Q: An exposed phenylalanine sits among the strands of this site on the target, a carboxypeptidase regulatory-like domain-containing protein from Schleiferiaceae.

The target: MAKAFSKAIFFISTLLIISCSPDNNPYKVTFRVTLPDGRPVQNAFIYLYTPVDNSLIDGYITTNQIGEATFSYDHKAIVEYEVGKGWYKRCDVVELQRGNIFVDVTIYPEGDPRRGCK

The starting 73-residue minibinder: SEKDVFSEEEDRRLDAIDRRGELFEERAAGNPELVRRFKKALKDLMKKFLQQGDSEGYYRAMTQLLDELERLA

Computed backbone of the complex, before any changes:
Amino acid sequence: MAKAFSKAIFFISTLLIISCSPDNNPYKVTFRVTLPDGRPVQNAFIYLYTPVDNSLIDGYITTNQIGEATFSYDHKAIVEYEVGKGWYKRCDVVELQRGNIFVDVTIYPEGDPRRGCK
Amino acid sequence: SEKDVFSEEEDRRLDAIDRRGELFEERAAGNPELVRRFKKALKDLMKKFLQQGDSEGYYRAMTQLLDELERLA
């Protein structure tokens, strides 16, 4: 009985994989957003964009309870990003590479030159 | 100090509204036009919130969006 139920759950999960098919985007970046003291920041907003012609990157993601968020794209690109929560922000740039690169981002209060924002 | 930078109540509300959005997408999965409309509106709200730094405004706007769209699902 339990084994049959477990197999049914597995089949449902397999069907959901088809329905919720993950993007086939091989270029991923995972942000870890922290306060200056190192504590993770959940529910931080991350805007990703490229300033180039007809930029197709216009991504908005949010950090989870451990301060992480992942963005995926279908080719190599130099991506600008703005991370913010409340009056804390950080702006910078990253090059997307094949695989999953990790970027540690500290956000800073208004007036701090380390924000890198205009 | 930094313990007081962001409130637990704010994070609970943001977590709750994100979870409500996930449930909406699951229920509306059979209506791809409605899901597309939700995703577009969500992106516009996230852009606005990031620019304003206003999580309370985001929470209110997301609540209104979901109230409206759930009636259509």
């Amino acid at each position: 009985m339990a084994k049959a139920f477990s197999k049914a759950i597995f089949f449902i999960s397999t069907l959901l994989i088809i329905s919720c098919s993950p993007d086939n985007n091989p270029y991923k970046v995972t942000f870890r957003v922290t306060l200056p003291d190192g504590r993770p920041v959940q529910n931080a907003f991350i805007y990703l964009y490229t300033p180039v012609d007809n930029s197709l990157i216009d991504g908005y993601i949010t950090t989870n309870q451990i301060g992480e968020a992942t963005f995926s794209y279908d080719h190599k690109a130099i991506v600008e990003y703005e991370v913010g929560k409340g009056w804390y922000k950080r702006c910078d740039v990253v090059e997307l590479q094949r695989g999953n690169i990790f970027v540690d981002v500290t956000i800073y209060p208004e007036g701090d030159p380390r924000r890198g924002c205009k | 100090s930094e313990k007081d930078v962001f409130s637990e109540e704010e994070d609970r509300r943001l977590d709750a509204i994100d979870r409500r959005g996930e449930l909406f997408e699951e229920r509306a999965a059979g209506n791809p036009e409605l899901v597309r409309r939700f995703k577009k509106a969500l992106k516009d709200l996230m852009k606005k919130f990031l620019q304003q730094g206003d999580s309370e405004g985001y929470y209110r706007a997301m609540t209104q969006l979901l109230d409206e769209l759930e009636r259509l699902a």

How are swaps in the binder judged?

A: Each mutant is compared with the working design, the best so far. Every structure and binding verdict is a prediction from a modelled interface, not a measurement.

Q: Binder Glu2 lies near target Asp37 and Arg39, Phe49 has no steady partner, and Leu50 rests on target Phe45, Glu82 and Gly84. Would you expect E2L/F49Y/L50I to help engagement?

A: No, predicted engagement seems unaffected, so the start stays. Leu2 meets target Leu35, while Ile50 keeps only target Phe45. Relieving charge repulsion may offset the lost packing.

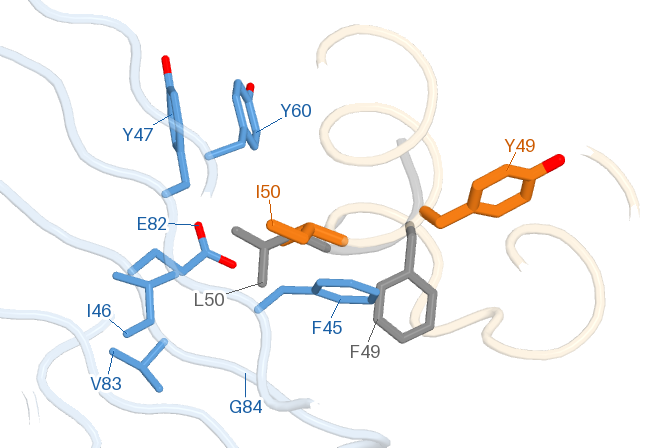
L50I/F49Y near target Phe45 and Glu82, with old side chains gray, new ones orange and target residues blue. In every panel, a dashed line is a polar contact in that particular model; the text follows the consensus of the predictions, so the two can differ.

Q: Binder Phe6 sits against target Val41, Lys85 and Tyr88, and Gly53 grazes target Gly86. Is binding enhanced by E2R/F6A/L50Y/G53K?

A: No, predicted binding is greatly diminished, with no reliable pose. Losing the Phe6 ring may contribute.

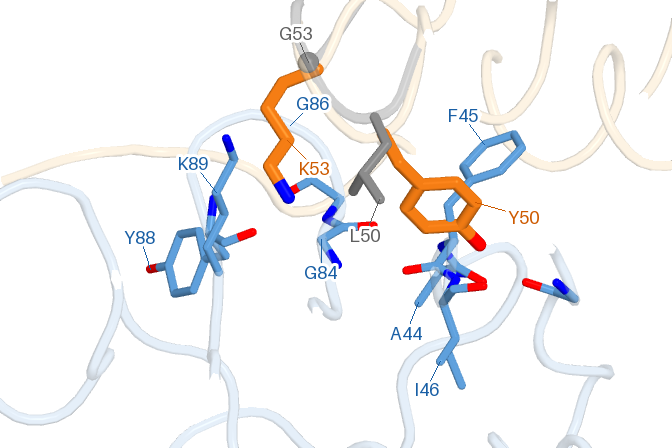
L50Y/G53K overlaid on the earlier pose, near target Phe45 and Gly86.

Q: Binder Asp11 hydrogen-bonds to target Gln42 and Asn43 and salt-bridges target Lys85. Gln51 brushes target Lys89, while binder Glu10 and Lys47 lack steady partners. Does E10P/D11L/K47M/Q51M undermine the working design?

A: Yes, severely, the predictions say. No dependable pose emerges. Leucine cannot form the salt bridge, and proline may disturb the first helix.

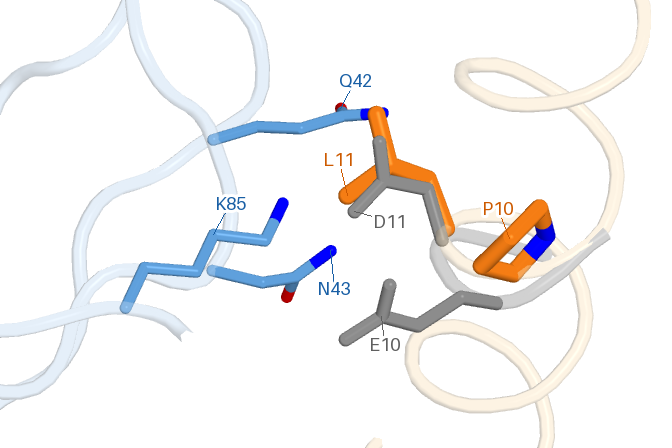
D11L/E10P overlaid on the earlier pose, near target Gln42, Asn43 and Lys85.

Q: Binder Tyr58 leans on target Phe45. Would D11Y/F49V/Y58N be an upgrade?

A: No, a large predicted downgrade, with placement uncertain. Removing the acid, the ring at 58 or both could be responsible.

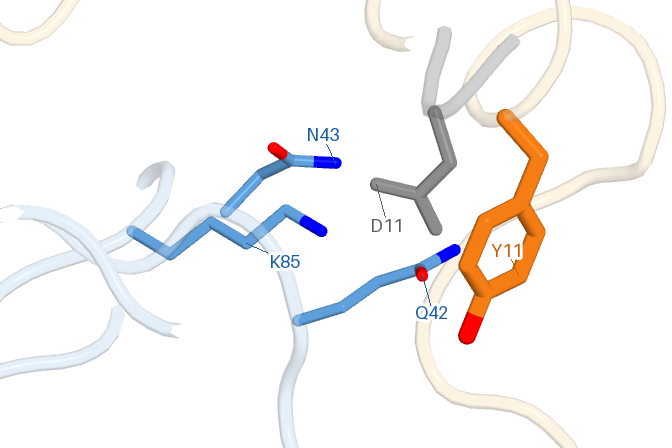
D11Y overlaid on the earlier pose, near target Asn43 and Lys85.

Q: Binder Leu23 and Phe38 make no steady target contact. What is your verdict on D11Q/L23E/F38Y?

A: A major predicted hindrance, again without a trustworthy pose. Glutamine lacks the charge to pair with target Lys85, though the other swaps might upset the binder's fold.

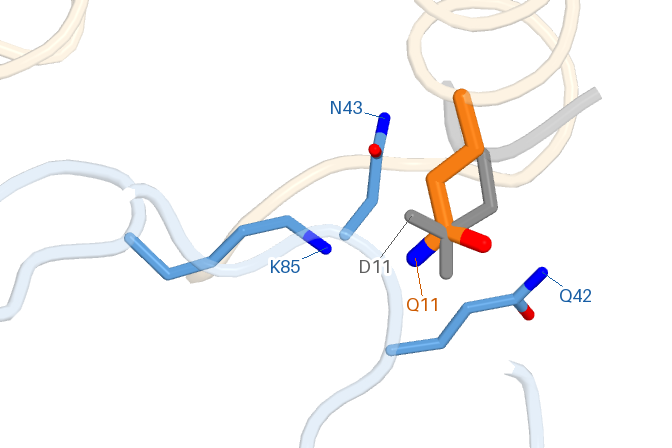
D11Q beside target Gln42, Asn43 and Lys85.

Q: Binder Lys3 skims target Arg39, and Glu25, like Phe49, has no steady partner. Should K3Y/E25M/F49Y help engagement?

A: Yes, it is predicted to help, and becomes the working design. Tyr3 only grazes target Tyr88, but the pose shifts. Binder Gln51 now meets target Phe45 and hydrogen-bonds to target Tyr60 and Glu82, while binder Met46 and Leu50 ease off that phenylalanine. The benefit may be indirect.

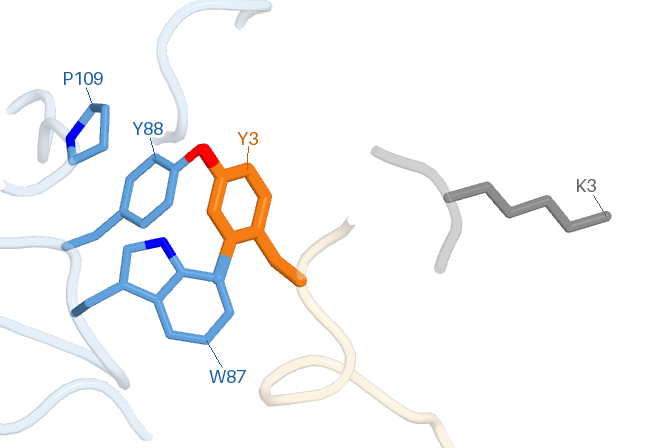
K3Y near target Trp87 and Tyr88, with the old binder overlaid on the new pose.

Q: Binder Asp15 hydrogen-bonds to target Gln42 and Asn43, Asp11 keeps its salt bridge, and Leu50 now just brushes target Phe45 and Thr62. Is binding enhanced by Y3M/D11N/D15N/L50Q?

A: No, predicted binding falls sharply, and no pose is convincing. Neutralizing position 11 is again a suspect.

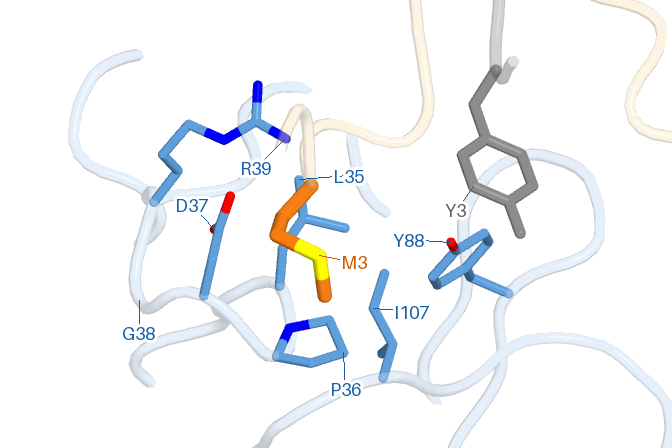
Y3M overlaid on the earlier pose, near target Arg39 and Tyr88.

Q: Binder Asp4 grazes target Trp87, and Leu14 rests on target Asn43. Does D4E/L14K/L50F undermine the working design?

A: Yes, it weakens predicted binding. Lys14 still meets target Asn43 and Phe50 reaches target Phe45, but the binder shifts and Gln51 loses its backbone hydrogen bond with target Lys89, a possible cause.

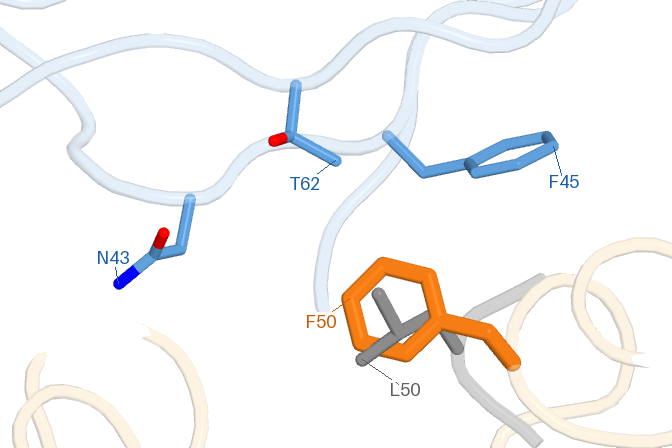
L50F beside target Phe45 and Thr62.

Q: Binder Phe6 nestles among target Leu35, Val41, Lys85 and Tyr88. Asp18 skims target Asn43 and Thr62, and Met46 covers target Tyr60 and Ile61. Would F6L/D18N/M46L be an upgrade?

A: No, a predicted downgrade. Leu46 meets target Phe45 and Tyr60, but Leu6 keeps only target Lys85, and Asp11 loses its bond to target Asn43. Leucine may be too small to replace the ring.

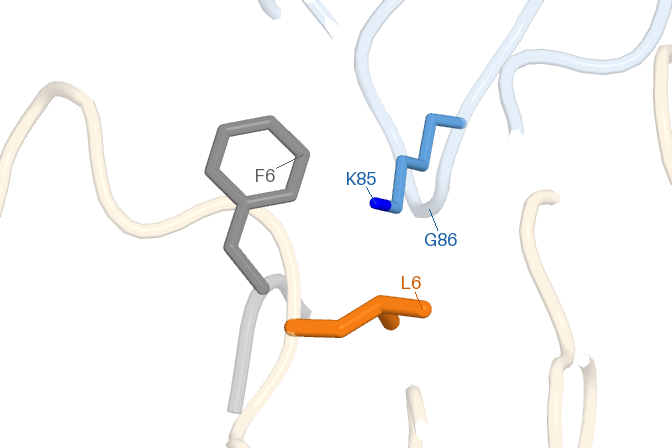
F6L near target Lys85 and Gly86, with the old binder overlaid on the new pose.

Q: Binder Lys43 lies against target Asp58 and Tyr60, while binder Ala29 has no steady partner. Is Y3R/D18N/A29I/K43L a help, a hindrance or neither?

A: A predicted hindrance. Asn18 hydrogen-bonds to target Asn43, but Leu43 retains only target Tyr60, and Gln51 loses contacts. Removing a positive charge beside target Asp58 may be costly.

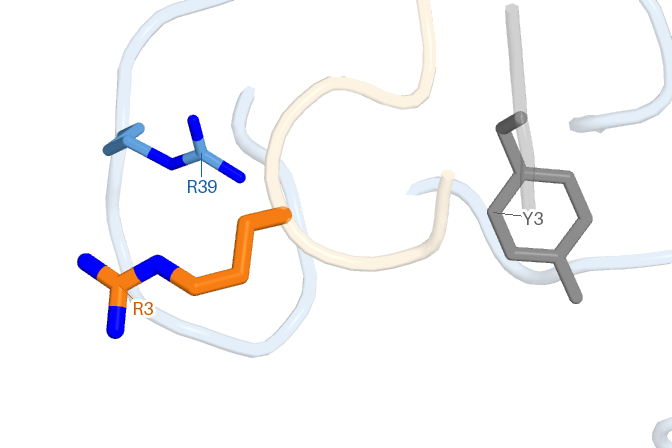
Y3R near target Arg39, with the old binder overlaid on the new pose.

Q: Binder Gln51 touches target Phe45, Tyr60, Glu82 and Lys89, whereas binder Glu2 is now unengaged. Would you expect E2D/L14I/Q51S to help?

A: No, it is expected to hinder engagement greatly. Ile14 keeps target Asn43, but Ser51 holds only target Phe45. Serine is probably too short for glutamine's side-chain hydrogen bonds.

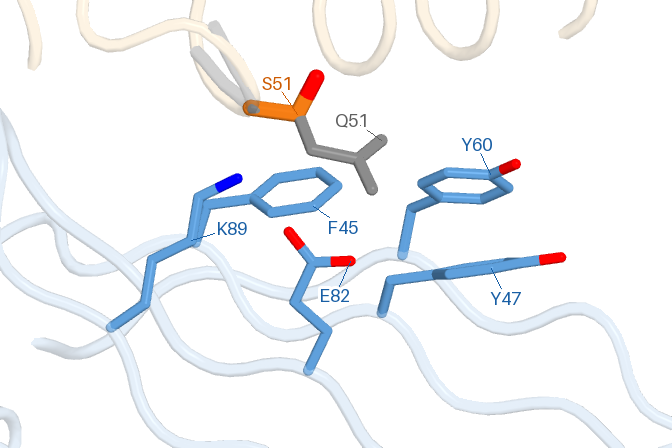
Q51S beside target Phe45, Tyr60 and Glu82.

Q: Binder Tyr3 still grazes target Tyr88, and Leu14 contacts target Asn43. Is binding enhanced by Y3R/L14F/A29M?

A: No, predicted binding is diminished. Arg3 brushes target Arg39, Phe14 keeps target Asn43, and Met29 reaches target Cys20. Gln51 trades packing against target Glu82 for target Tyr47. These contacts don't clearly explain the decline.

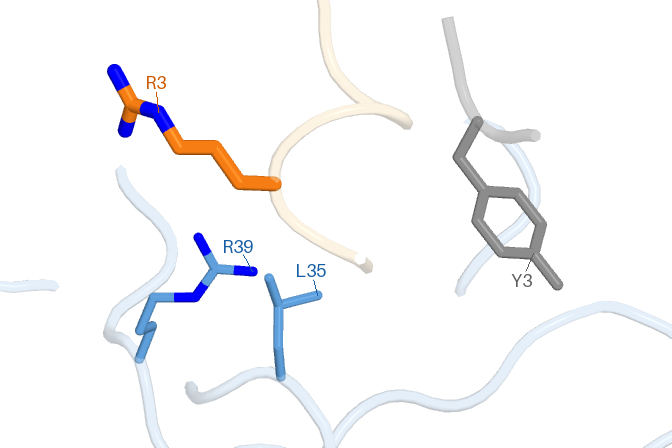
Y3R near target Leu35 and Arg39, with the old binder overlaid on the new pose.

Q: Binder Asp11 pairs with target Lys85, Asp18 hardly reaches target Asn43 and Thr62, and binder Gly57 has no steady partner. Does D11E/D18K/G57A undermine the working design?

A: No, it is predicted to build on it, and is carried forward. Glu11 preserves the salt bridge, and Lys18 hydrogen-bonds to target Asn43 and Thr62. The pose shifts, bringing binder Tyr49 onto target Phe45 and Lys85, though binder Phe6 and Gln51 shed contacts. Keeping the acid while extending reach at 18 plausibly helps.

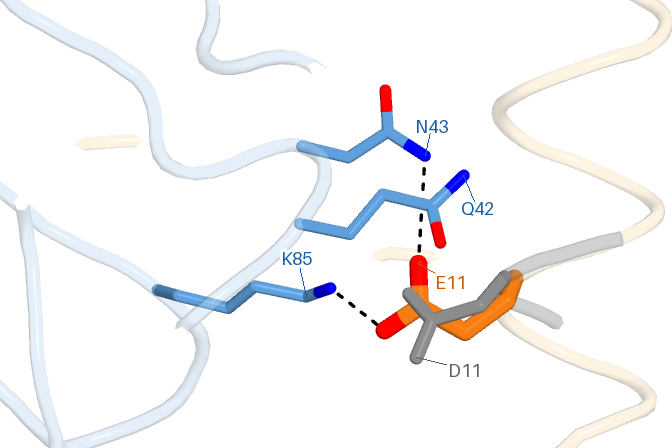
D11E beside target Gln42, Asn43 and Lys85.

Q: Binder Leu50 again rests on target Phe45, Glu82 and Gly84, with a backbone hydrogen bond to target Lys89. Would L14M/L23F/L50F be an upgrade?

A: No, a predicted downgrade. Met14 keeps target Asn43, but Phe50 retains only target Phe45, and Tyr49 leaves target Lys85. A ring at 50 may fit poorly.

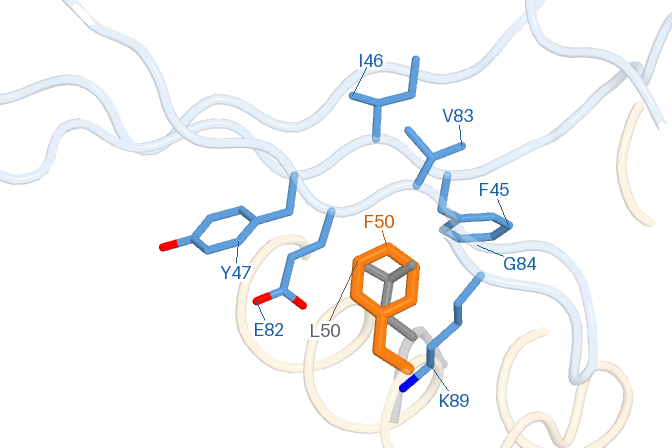
L50F beside target Phe45, Glu82 and Gly84.

Q: Binder Lys18 has its hydrogen bonds, Glu22 brushes target Phe10 and Phe11, and binder Lys47 hydrogen-bonds to target Tyr47. Your verdict on K18Y/E22K/K47L?

A: A large predicted hindrance. Tyr18 merely grazes target Thr62, Lys22 has no steady partner, and Leu47 touches target Tyr47 without bonding. Losing both lysines' hydrogen bonds probably matters.

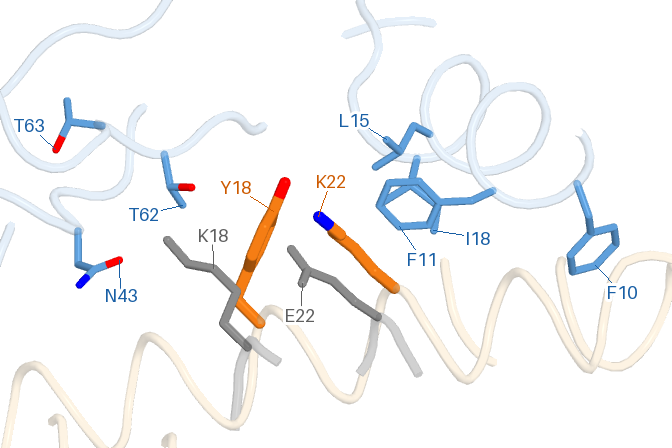
K18Y/E22K near target Phe10, Phe11, Asn43 and Thr62.

Q: Binder Met25 lacks a steady partner, and Leu14, Glu22 and Lys47 sit as before. Should L14M/E22R/M25Y/K47E help engagement?

A: No, it is predicted to hinder it badly. Met14 moves to target Phe45, and Glu47 scarcely reaches target Tyr47 and Tyr60. As in the previous mutant, losing Lys47 or making position 22 positive could be responsible.

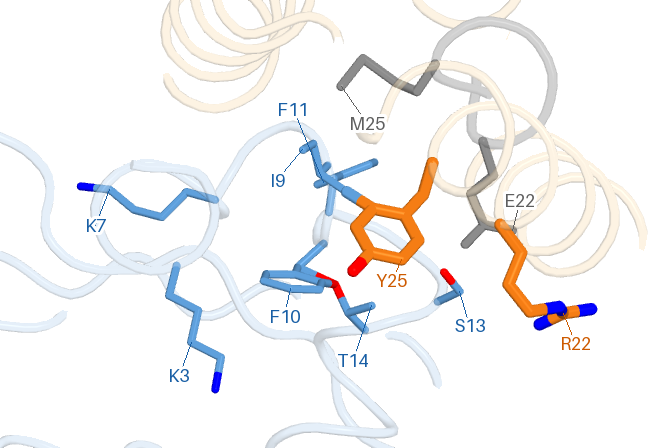
E22R/M25Y near target Lys7, Phe10 and Phe11.

Q: Binder Asp15 bonds to target Gln42 and Asn43, while binder Ala16, Ile17 and Leu45 make no steady target contact. Is binding enhanced by D15N/A16S/I17V/L45A?

A: Yes, predicted binding is enhanced, and these swaps are kept. Asn15 bonds to the same partners, suggesting that charge is unnecessary there. The others remain off the interface, so contacts don't explain the gain.

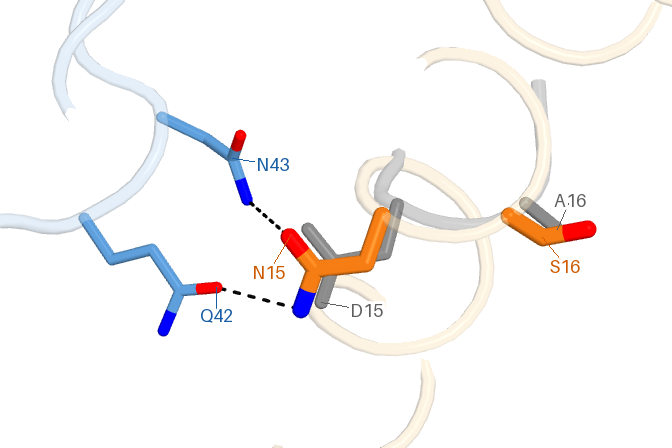
D15N/A16S beside target Gln42 and Asn43.

Q: Which design comes out best overall?

A: The one combining K3Y/E25M/F49Y, D11E/D18K/G57A and D15N/A16S/I17V/L45A. It has a confidently modelled interface and is predicted to bind far better than the start.

Its sequence: SEYDVFSEEEERRLNSVKRRGELFMERAAGNPELVRRFKKALKDAMKKYLQQGDSEAYYRAMTQLLDELERLA

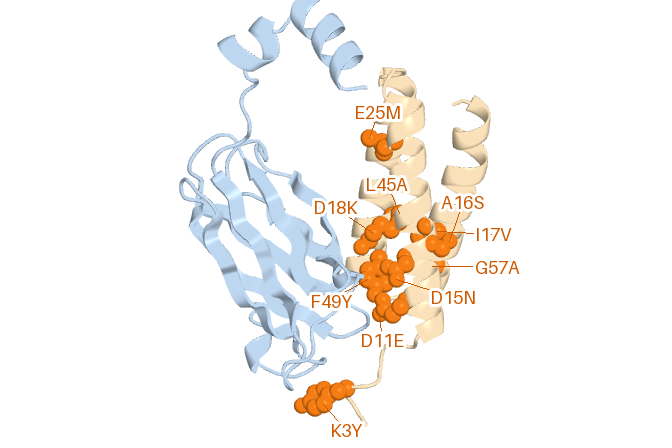
The final complex, with the target pale blue, the binder pale orange and side chains changed from the start as orange spheres.

Q: What does this target want from a binder?

A: The predictions favor a polar face on the first helix: an acid at 11 for target Lys85, and hydrogen-bonding Asn15 and Lys18 for the patch of target Gln42, Asn43 and Thr62, with binder Leu14 alongside. They favor surrounding target Phe45 with the nonpolar surfaces of binder Met46, Tyr49, Leu50 and Tyr58, and laying binder Lys43 and Lys47 against target Tyr60. In the binder's opening loop, Tyr3 covers target Pro36 and Asp37, while binder Val5 and Phe6 meet target Tyr88.

They disfavor a neutral residue at 11, smaller side chains at 6 or 51, an aromatic ring at 50, and replacing the interface lysines. Because every swap comes with others, each preference remains an inference.